# Side-chain substitutions in an antibody Fv directed at a DUF7241 domain

An arginine on a loop of the target, a DUF7241 domain-containing protein, met both chains of the starting antibody Fv and formed a salt bridge with an aspartate from each. All structures and outcomes described here were predicted by a model, and none was measured experimentally.

Target sequence: MSDADTARRNGWTVGTRLASDEGRGETIIEITAIGEEHVLAKTISHAGRPAPYGESLWTFVCRDWREVPR

Starting Fv: VH: EVQLVQSGAEVKKPGASVKVSCKASGYTFTKYGISWVRQAPGQRLEWMGYILIRLNYIKYNEKFTGRVTITRDTSASTAYMELSSLRSEDTAVYYCARVIYMTGDGRGTIMDYWGQGTLVTVSS VL: DIQMTQSPSSLSASVGDRVTITCRASQDISPFLNWYQQKPGKAPKLLLYYADYLDSGVPSRFSGSGSGTDYTLTISSLQPEDFATYFCQQSNSYTKTFGGGTKVEIK

The predicted pose of the binder on its target:
Amino acid sequence: MSDADTARRNGWTVGTRLASDEGRGETIIEITAIGEEHVLAKTISHAGRPAPYGESLWTFVCRDWREVPR
Amino acid sequence: EVQLVQSGAEVKKPGASVKVSCKASGYTFTKYGISWVRQAPGQRLEWMGYILIRLNYIKYNEKFTGRVTITRDTSASTAYMELSSLRSEDTAVYYCARVIYMTGDGRGTIMDYWGQGTLVTVSS
Amino acid sequence: DIQMTQSPSSLSASVGDRVTITCRASQDISPFLNWYQQKPGKAPKLLLYYADYLDSGVPSRFSGSGSGTDYTLTISSLQPEDFATYFCQQSNSYTKTFGGGTKVEIK
């Protein structure tokens, strides 16, 4: 199942914000594009600091992601 | 506490192979990656590759493609790196390190916890 | 591969001095620049990541700055335990590359 399929199955769309913590504080991303197989997202914040980093491909497979309010 | 414990030092002859183990504890092994990095005496660190444990997805540094094989055993919480066709310039300390922030394009990954290192000496 | 040029290769400083180490990338890597400390006979230890995020448990005298191709690690007041080699590492691509290191010696 692709990352784009994961987003569609969860009802995540462009503008959806997702959070995960990989052991260095919470990272919040915002989906910017959903293609046939891939998802692009930008980083909004990390560890409570604004982190408006550019778009990257994201994979959801290795972590527990949850939707968060804008 | 996160720990990565590597197998002991090895002495090898040219042409042989070496397999270094890296046993993880203190975290959910399958949720992270493991990176392999070596450091020859007096030289900079050199990245060899990483594995995303749950996916069994592996990326190699092209410099080592054809000689390095990275594997894992999830039931033993252990990753392995095997380097074949050894030569004297492969003498180095080999480290494993836990990888976080794994994206699909590999950008932004960080090696946050490191094993103690394994000295591999290749001598004729 | 992205080339990482680090300077100086070594320096000597006194306890209490401000120390500055620079790292230059062959292309824009912003903000994916990590700093490590390595003491003789020991594994590297993560100090900073993404240019200026201080890792947990790292003393506040360590700080990072920079963007694009040019990055700086600063130790505001050098302590005896800061004897080590420091090196940068870029993570802008999946192929990770490291700087050559800066050996910090205390006078």
């Amino acid at each position: 199942m692709s990352d784009a399929d994961t987003a569609r199955r969860n009802g995540w769309t462009v503008g959806t914000r997702l959070a995960s913590d990989e052991g260095r504080g919470e990272t919040i991303i915002e989906i910017t594009a959903i293609g046939e197989e891939h998802v692009l997202a930008k980083t909004i914040s990390h560890a409570g600091r604004p982190a408006p980093y550019g778009e990257s491909l994201w994979t959801f497979v290795c972590r527990d992601w949850r939707e968060v309010p804008r | 506490e996160v720990q990565l414990v590597q197998s002991g030092a090895e002495v090898k002859k040219p042409g042989a192979s070496v397999k270094v183990s890296c046993k993880a504890s203190g975290y959910t092994f399958t949720k992270y990656g493991i990176s392999w990095v070596r450091q020859a005496p007096g030289q900079r660190l050199e990245w060899m590759g990483y594995i995303l444990i749950r996916l069994n997805y592996i990326k190699y540094n092209e410099k080592f493609t054809g000689r390095v094989t990275i594997t894992r055993d999830t039931s033993a919480s252990t990753a392995y790196m095997e380097l074949s066709s050894l030569r004297s310039e492969d003498t180095a300390v080999y480290y494993c390190a836990r990888v976080i922030y794994m994206t699909g394009d590999g950008r932004g990954t960080i090696m946050d916890y490191w094993g103690q290192g394994t000295l591999v000496t290749v001598s004729s | 591969d992205i080339q990482m040029t680090q300077s100086p290769s070594s320096l000597s400083a006194s306890v209490g001095d401000r120390v500055t180490i620079t790292c230059r990338a062959s292309q824009d890597i912003s903000p994916f620049l990590n700093w490590y400390q390595q003491k003789p006979g020991k594994a590297p230890k993560l100090l900073l990541y993404y240019a200026d995020y201080l890792d947990s448990g790292v003393p506040s005298r360590f700080s990072g700055s920079g963007s694009g191709t040019d990055y700086t690690l600063t130790i505001s007041s050098l302590q005896p335990e800061d004897f080590a080699t420091y090196f940068c590492q870029q993570s802008n691509s999946y192929t990770k590359t490291f700087g050559g290191g800066t050996k910090v010696e205390i006078k």

Binder residues carry the prefix H: (heavy chain) or L: (light chain), and target residues have none. Numbering is sequential along each chain and follows no antibody scheme.

The arginine, Arg24, paired with H:Asp112 and L:Asp55. CDR-H3 also reached Glu22, His46 and parts of the loop from Glu55 to Arg63, while CDR-L2 met His46, Arg49 and Tyr53. Each variant was made from the best design so far, the current lead, and compared with it.

## H:Gly104Ile and H:Ile110Leu

Both substitutions lay in CDR-H3, where H:Gly104 only grazed Leu57, Trp58 and Thr59, and H:Ile110 had no stable contact. Predicted affinity increased greatly, and the variant became the current lead. H:Ile104 packed against Leu57 and Thr59 and formed a main-chain hydrogen bond with Leu57, while its neighbours gained packing on Ser56. Since H:Leu110 remained out of contact, position 104 was the likelier cause, although it was not changed alone.

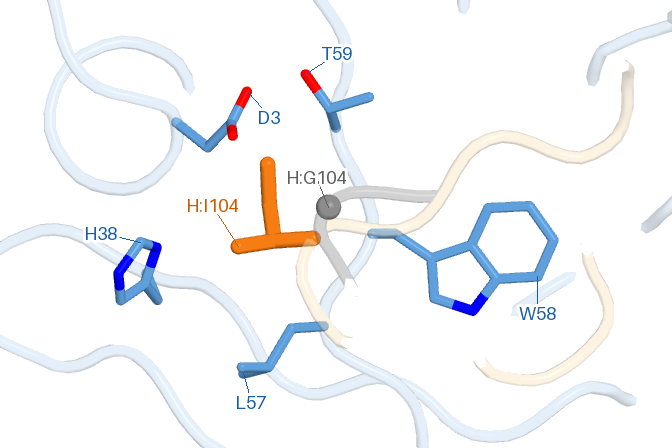
H:Gly104Ile with Leu57, Trp58 and Thr59, showing the old side chain in gray, the new one in orange and target residues in blue. The close-ups each come from a single predicted structure, whose polar contacts are dashed; the text counts only contacts that most of the models share.

## H:Lys31Arg and H:Ile100Thr

H:Lys31 in CDR-H1 hydrogen-bonded to Arg63 through its backbone, and H:Ile100 in CDR-H3 brushed Glu22 and Arg24. The variant was superior by the score, and both substitutions were carried forward. H:Arg31 added a hydrogen bond to the Cys62 backbone, despite lying near the like-charged Arg63, and H:Thr100 bonded to Glu22 and Arg63. A small hydroxyl side chain probably suited these charged surroundings better than a hydrocarbon.

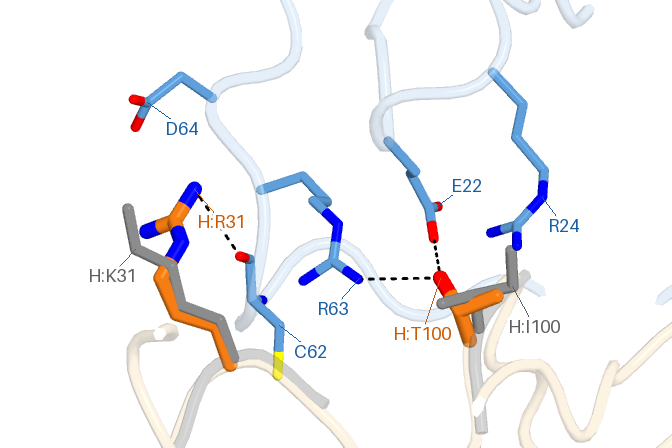
H:Lys31Arg and H:Ile100Thr with Glu22, Arg24, Cys62 and Arg63.

## H:Tyr101Gln and L:Tyr53Leu

H:Tyr101 in CDR-H3 rested against Glu22, Arg24 and His46, with its backbone bonded to Glu22. L:Tyr53 in CDR-L2 lay against His46 and Arg49 and bonded to the His46 backbone. The predicted effect was negative, and the pair was discarded. H:Gln101 found hydrogen bonds to Thr27 and His46, but L:Leu53 left His46 for Pro52. Removing two aromatic rings from the histidine may have outweighed the new bonds.

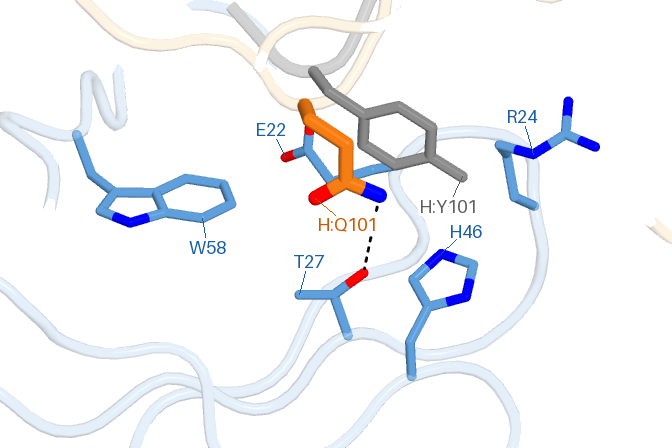
H:Tyr101Gln with Glu22, Thr27, His46 and Trp58.

## H:Met102Gly and L:Asp55Glu

H:Met102 in CDR-H3 touched Cys62, and L:Asp55 in CDR-L2 paired with Arg24. Predicted affinity was essentially unchanged, so the current lead stood. Glutamate preserved the salt bridge, and glycine made a main-chain hydrogen bond with Thr59, perhaps compensating for the missing methionine.

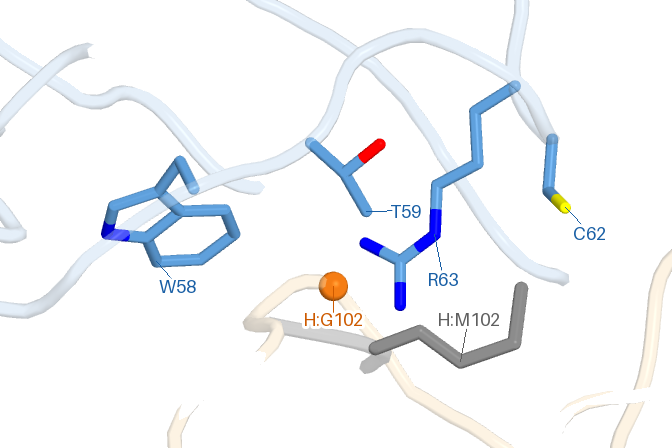
H:Met102Gly with Trp58, Thr59, Cys62 and Arg63.

## H:Tyr57Thr and H:Tyr101Val

H:Tyr57 in CDR-H2 had no persistent contact, whereas H:Tyr101 touched Glu22, Arg24 and His46. By the model, the variant was about as likely to bind as the current lead, and it was not adopted. Valine packed against Glu22 and Trp58, and H:Met102 gained a main-chain bond with Thr59, suggesting that other contacts could stand in for those of the ring.

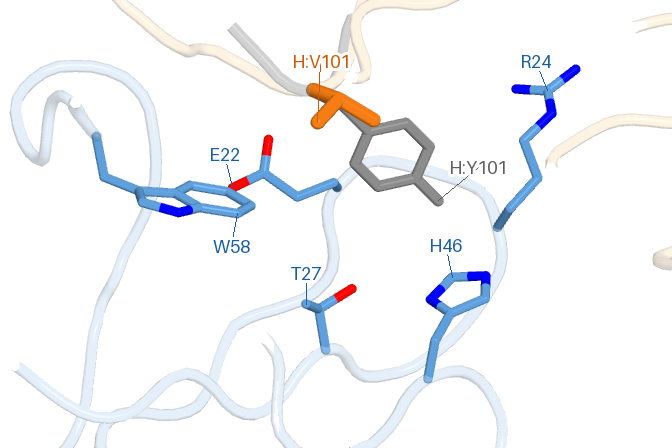
H:Tyr101Val with Glu22, Arg24, His46 and Trp58.

## H:Tyr101Leu and H:Ile104Ser

This variant replaced both the ring beside Glu22, Arg24 and His46 and the isoleucine lying on Leu57 and Thr59. It was inferior by the score and was dropped. Leucine packed only against His46, and serine hydrogen-bonded to the Leu57 backbone but lost the isoleucine's packing. The reduced nonpolar contact plausibly contributed, as did the loss of the bond from H:Thr100 to Arg63.

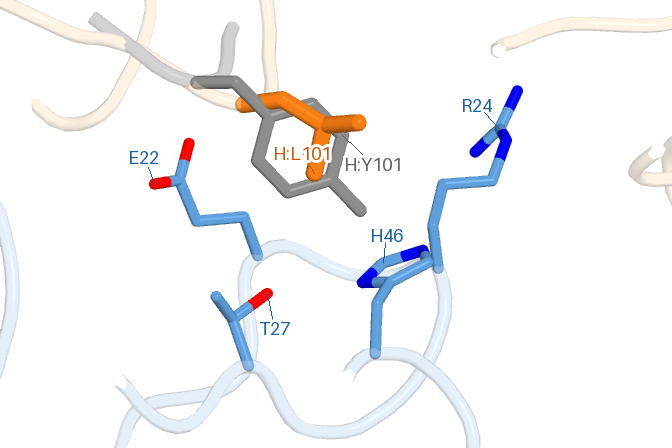
H:Tyr101Leu with Glu22, Arg24, Thr27 and His46.

## H:Arg31Glu and H:Leu110Tyr

In the current lead, H:Arg31 bonded to the Cys62 backbone and to Arg63, and H:Leu110 had come to rest on Arg24. The substitutions were expected to hurt and were not kept. H:Tyr110 gained a hydrogen bond to Glu22, but H:Glu31 lost the Cys62 bond and formed no salt bridge with Arg63. H:Thr100 also lost both its hydrogen bonds, pointing to a disturbed polar network.

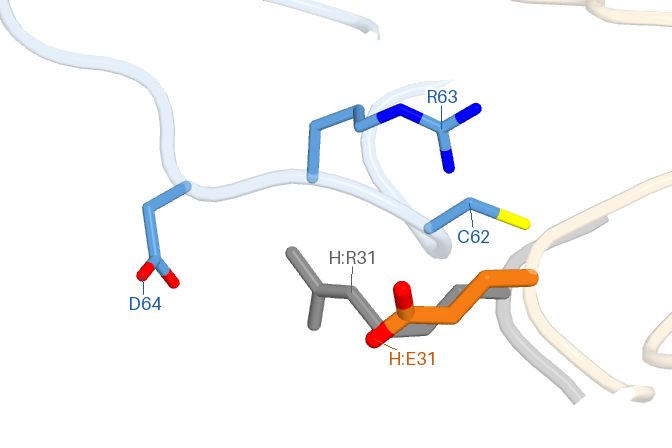
H:Arg31Glu with Cys62, Arg63 and Asp64.

## H:Arg31Tyr and H:Tyr32Gln

Of these CDR-H1 neighbours, H:Arg31 bonded to Cys62 and Arg63, and H:Tyr32 leaned on Arg63. Predicted affinity decreased, leaving the current lead in place. H:Tyr31 merely packed against Cys62, H:Gln32 hardly reached the target, and H:Thr100 lost its Arg63 bond. A looser hold on Arg63 was the likely cost.

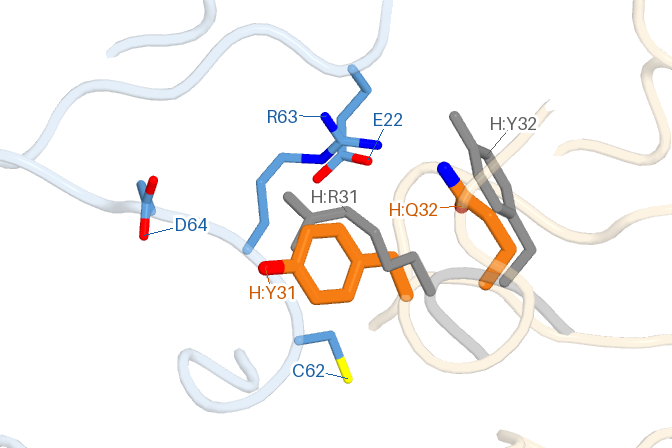
H:Arg31Tyr and H:Tyr32Gln with Glu22, Cys62 and Arg63.

## H:Ile104Leu and L:Asp55Glu

H:Ile104 lay against Leu57 and Thr59, while L:Asp55 formed its salt bridge with Arg24. The predicted effect was neutral, and neither substitution was retained. Leucine no longer packed on Leu57 but kept the main-chain bond and the Thr59 contact, and glutamate still paired with Arg24. Preserving the chemical class apparently sufficed at both positions.

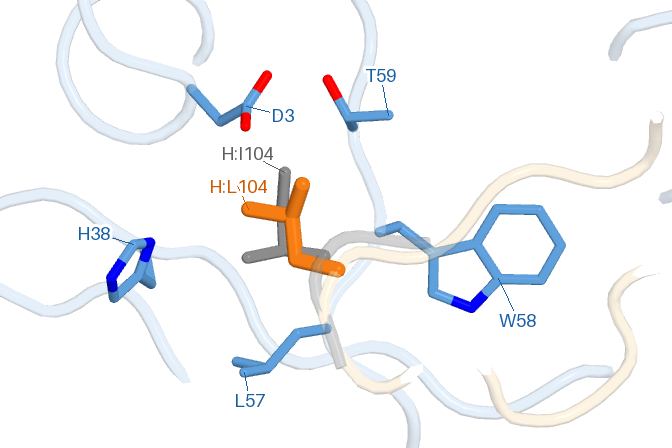
H:Ile104Leu with Leu57, Trp58 and Thr59.

## H:Asp105Tyr and H:Asp112Asn

In CDR-H3, H:Asp105 touched Ser56 and Leu57 and hydrogen-bonded to the Leu57 backbone, while H:Asp112 paired with Arg24. The variant was far less likely to bind, by the model, and was rejected. Tyrosine still touched Leu57 and asparagine still touched Arg24, but the hydrogen bond and the salt bridge were gone. Either carboxylate, or both, could have accounted for the large decline.

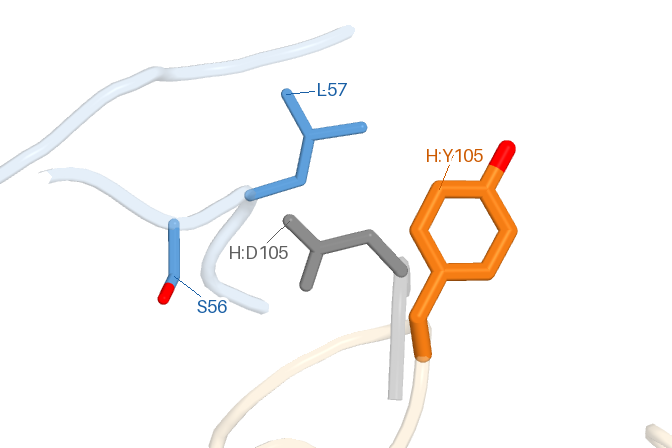
H:Asp105Tyr with Ser56 and Leu57.

## H:Thr100Tyr and H:Arg107Leu

H:Thr100 bridged Glu22 and Arg63, and H:Arg107, further along CDR-H3, bonded to the Glu55 backbone. Their replacement had a negative predicted effect and was not carried forward. All three hydrogen bonds disappeared, leaving tyrosine against Glu22 and leucine just skimming Ser56. H:Tyr101 also lost contact with Glu22 and Arg24, possibly displaced by its bulkier neighbour.

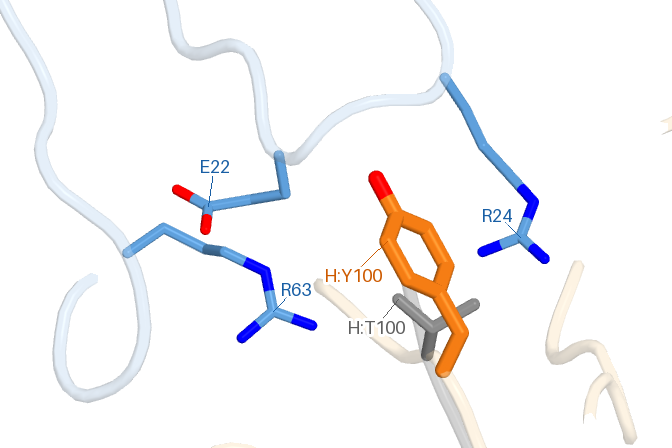
H:Thr100Tyr with Glu22, Arg24 and Arg63.

## H:Leu52Met and H:Tyr101Val

H:Leu52 in CDR-H2 made no lasting contact, and H:Tyr101 sat against Glu22, Arg24 and His46. By the score, the variant was roughly level with the current lead, which was kept. Methionine scarcely reached Thr59, and valine again packed against Glu22 and Trp58, supporting the inference that position 101 need not be aromatic.

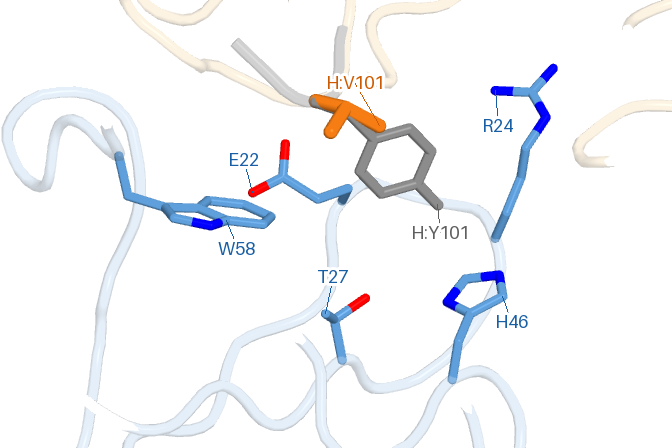
H:Tyr101Val with Glu22, Thr27, His46 and Trp58.

## H:Tyr101Asn and L:Asp55Arg

Both original residues contacted Arg24, H:Tyr101 by packing and L:Asp55 by a salt bridge. The model made this variant less likely to bind, and it was set aside. Asparagine kept only the backbone bond to Glu22, and L:Arg55 had no stable contact. Charge repulsion from Arg24 was a plausible cause, though it could not be separated from the lost packing.

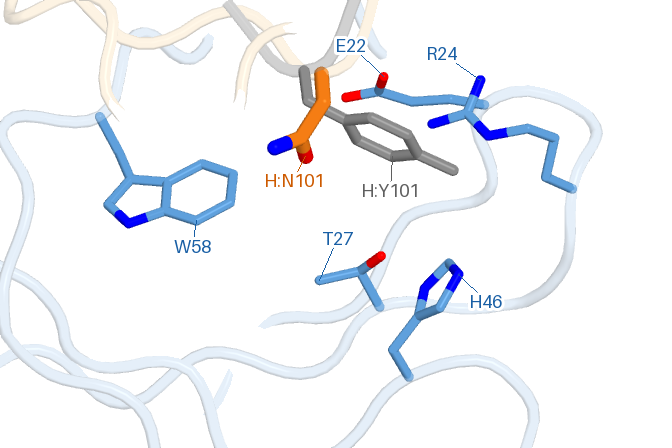
H:Tyr101Asn with Glu22, Arg24 and His46.

## H:Arg31Val and H:Asp105Val

Each original side chain hydrogen-bonded to the target backbone, H:Arg31 at Cys62 and H:Asp105 at Leu57. Predicted affinity decreased sharply, and the current lead remained. A valine side chain can make neither bond. H:Val31 packed against Cys62, H:Val105 lost steady contact, and H:Thr100 lost both hydrogen bonds. This second large decline on replacing H:Asp105 implicated that aspartate without isolating it.

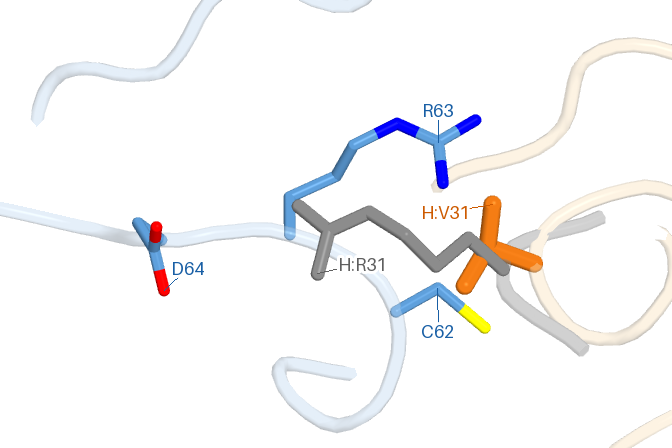
H:Arg31Val with Cys62, Arg63 and Asp64.

## H:Ile104Gln and H:Arg107His

H:Ile104 covered Leu57 and Thr59, and H:Arg107 reached the Glu55 backbone. Together the substitutions were expected to hurt, and both were discarded. Glutamine kept the main-chain bond with Leu57 and added a hydrogen bond to Asp3 but lost the packing, while histidine only grazed Glu55 and Ser56. The new polar contacts apparently did not repay these losses.

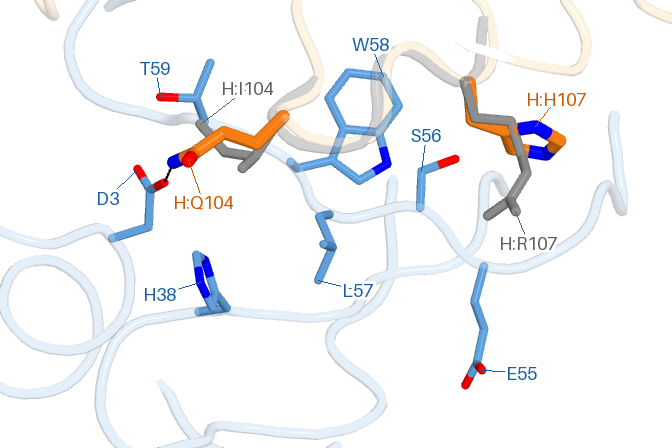
H:Ile104Gln and H:Arg107His with Asp3, Glu55, Ser56, Leu57 and Thr59.

## H:Leu110Glu and L:Asp52Asn

H:Leu110 rested on Arg24, and L:Asp52 in CDR-L2 formed a salt bridge with Arg49. The variant proved inferior by the score and was not adopted. H:Glu110 gained a salt bridge with Arg24 but sat close to Glu22, and L:Asn52 held Arg49 by hydrogen bonds alone. Repulsion from Glu22, the lost charge pair at Arg49, or both may have been responsible.

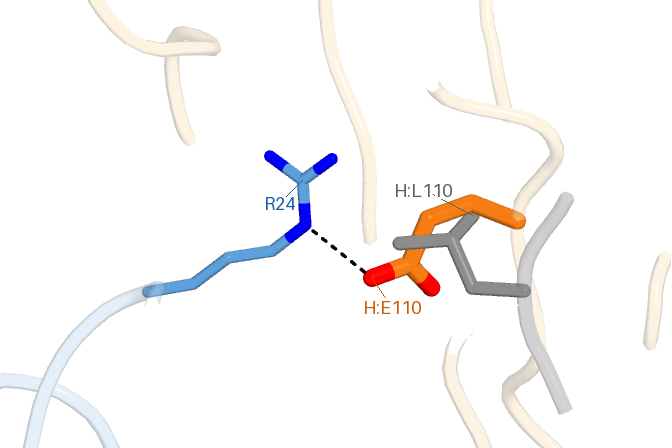
H:Leu110Glu with Arg24.

## The resulting design and the preferences of the site

The best design overall was the second variant, which carried H:Lys31Arg, H:Ile100Thr, H:Gly104Ile and H:Ile110Leu. It was far superior to the starting Fv by the score, and its interface was predicted with confidence.

Final Fv: VH: EVQLVQSGAEVKKPGASVKVSCKASGYTFTRYGISWVRQAPGQRLEWMGYILIRLNYIKYNEKFTGRVTITRDTSASTAYMELSSLRSEDTAVYYCARVTYMTIDGRGTLMDYWGQGTLVTVSS VL: DIQMTQSPSSLSASVGDRVTITCRASQDISPFLNWYQQKPGKAPKLLLYYADYLDSGVPSRFSGSGSGTDYTLTISSLQPEDFATYFCQQSNSYTKTFGGGTKVEIK

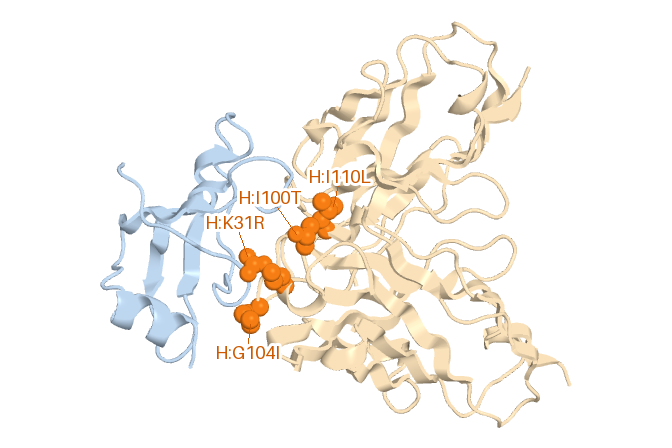
The whole final complex, with the target in pale blue, the binder in pale orange and the side chains that differ from the start as orange spheres.

Because substitutions came in pairs, the preference at any one position remains an inference. The predictions favored a CDR-H3 lying along the target loop from Glu55 to Thr59, with isoleucine or leucine at H:104 for packing, and with aspartate at H:105 and arginine at H:107 to bond to the target backbone. Around Cys62 and Arg63 they favored H:Arg31, H:Tyr32 and the small, polar H:Thr100, whose bond to Arg63 was lost only in variants that fared worse.

The target's other interface arginines were best met by acids, with H:Asp112 and either aspartate or glutamate at L:55 facing Arg24, and L:Asp52 facing Arg49. Tyrosine was favored at L:53 beside His46, whereas H:101 accepted tyrosine or valine.

The predictions argued most strongly against pairs that removed H:Asp105. They also disfavored variants with a polar residue at H:104, a bulky ring at H:100, tyrosine or glutamate at H:110, or a neutralized or reversed charge opposite Arg24 or Arg49. New hydrogen bonds brought no predicted gain when they came at the expense of this packing and charge pairing.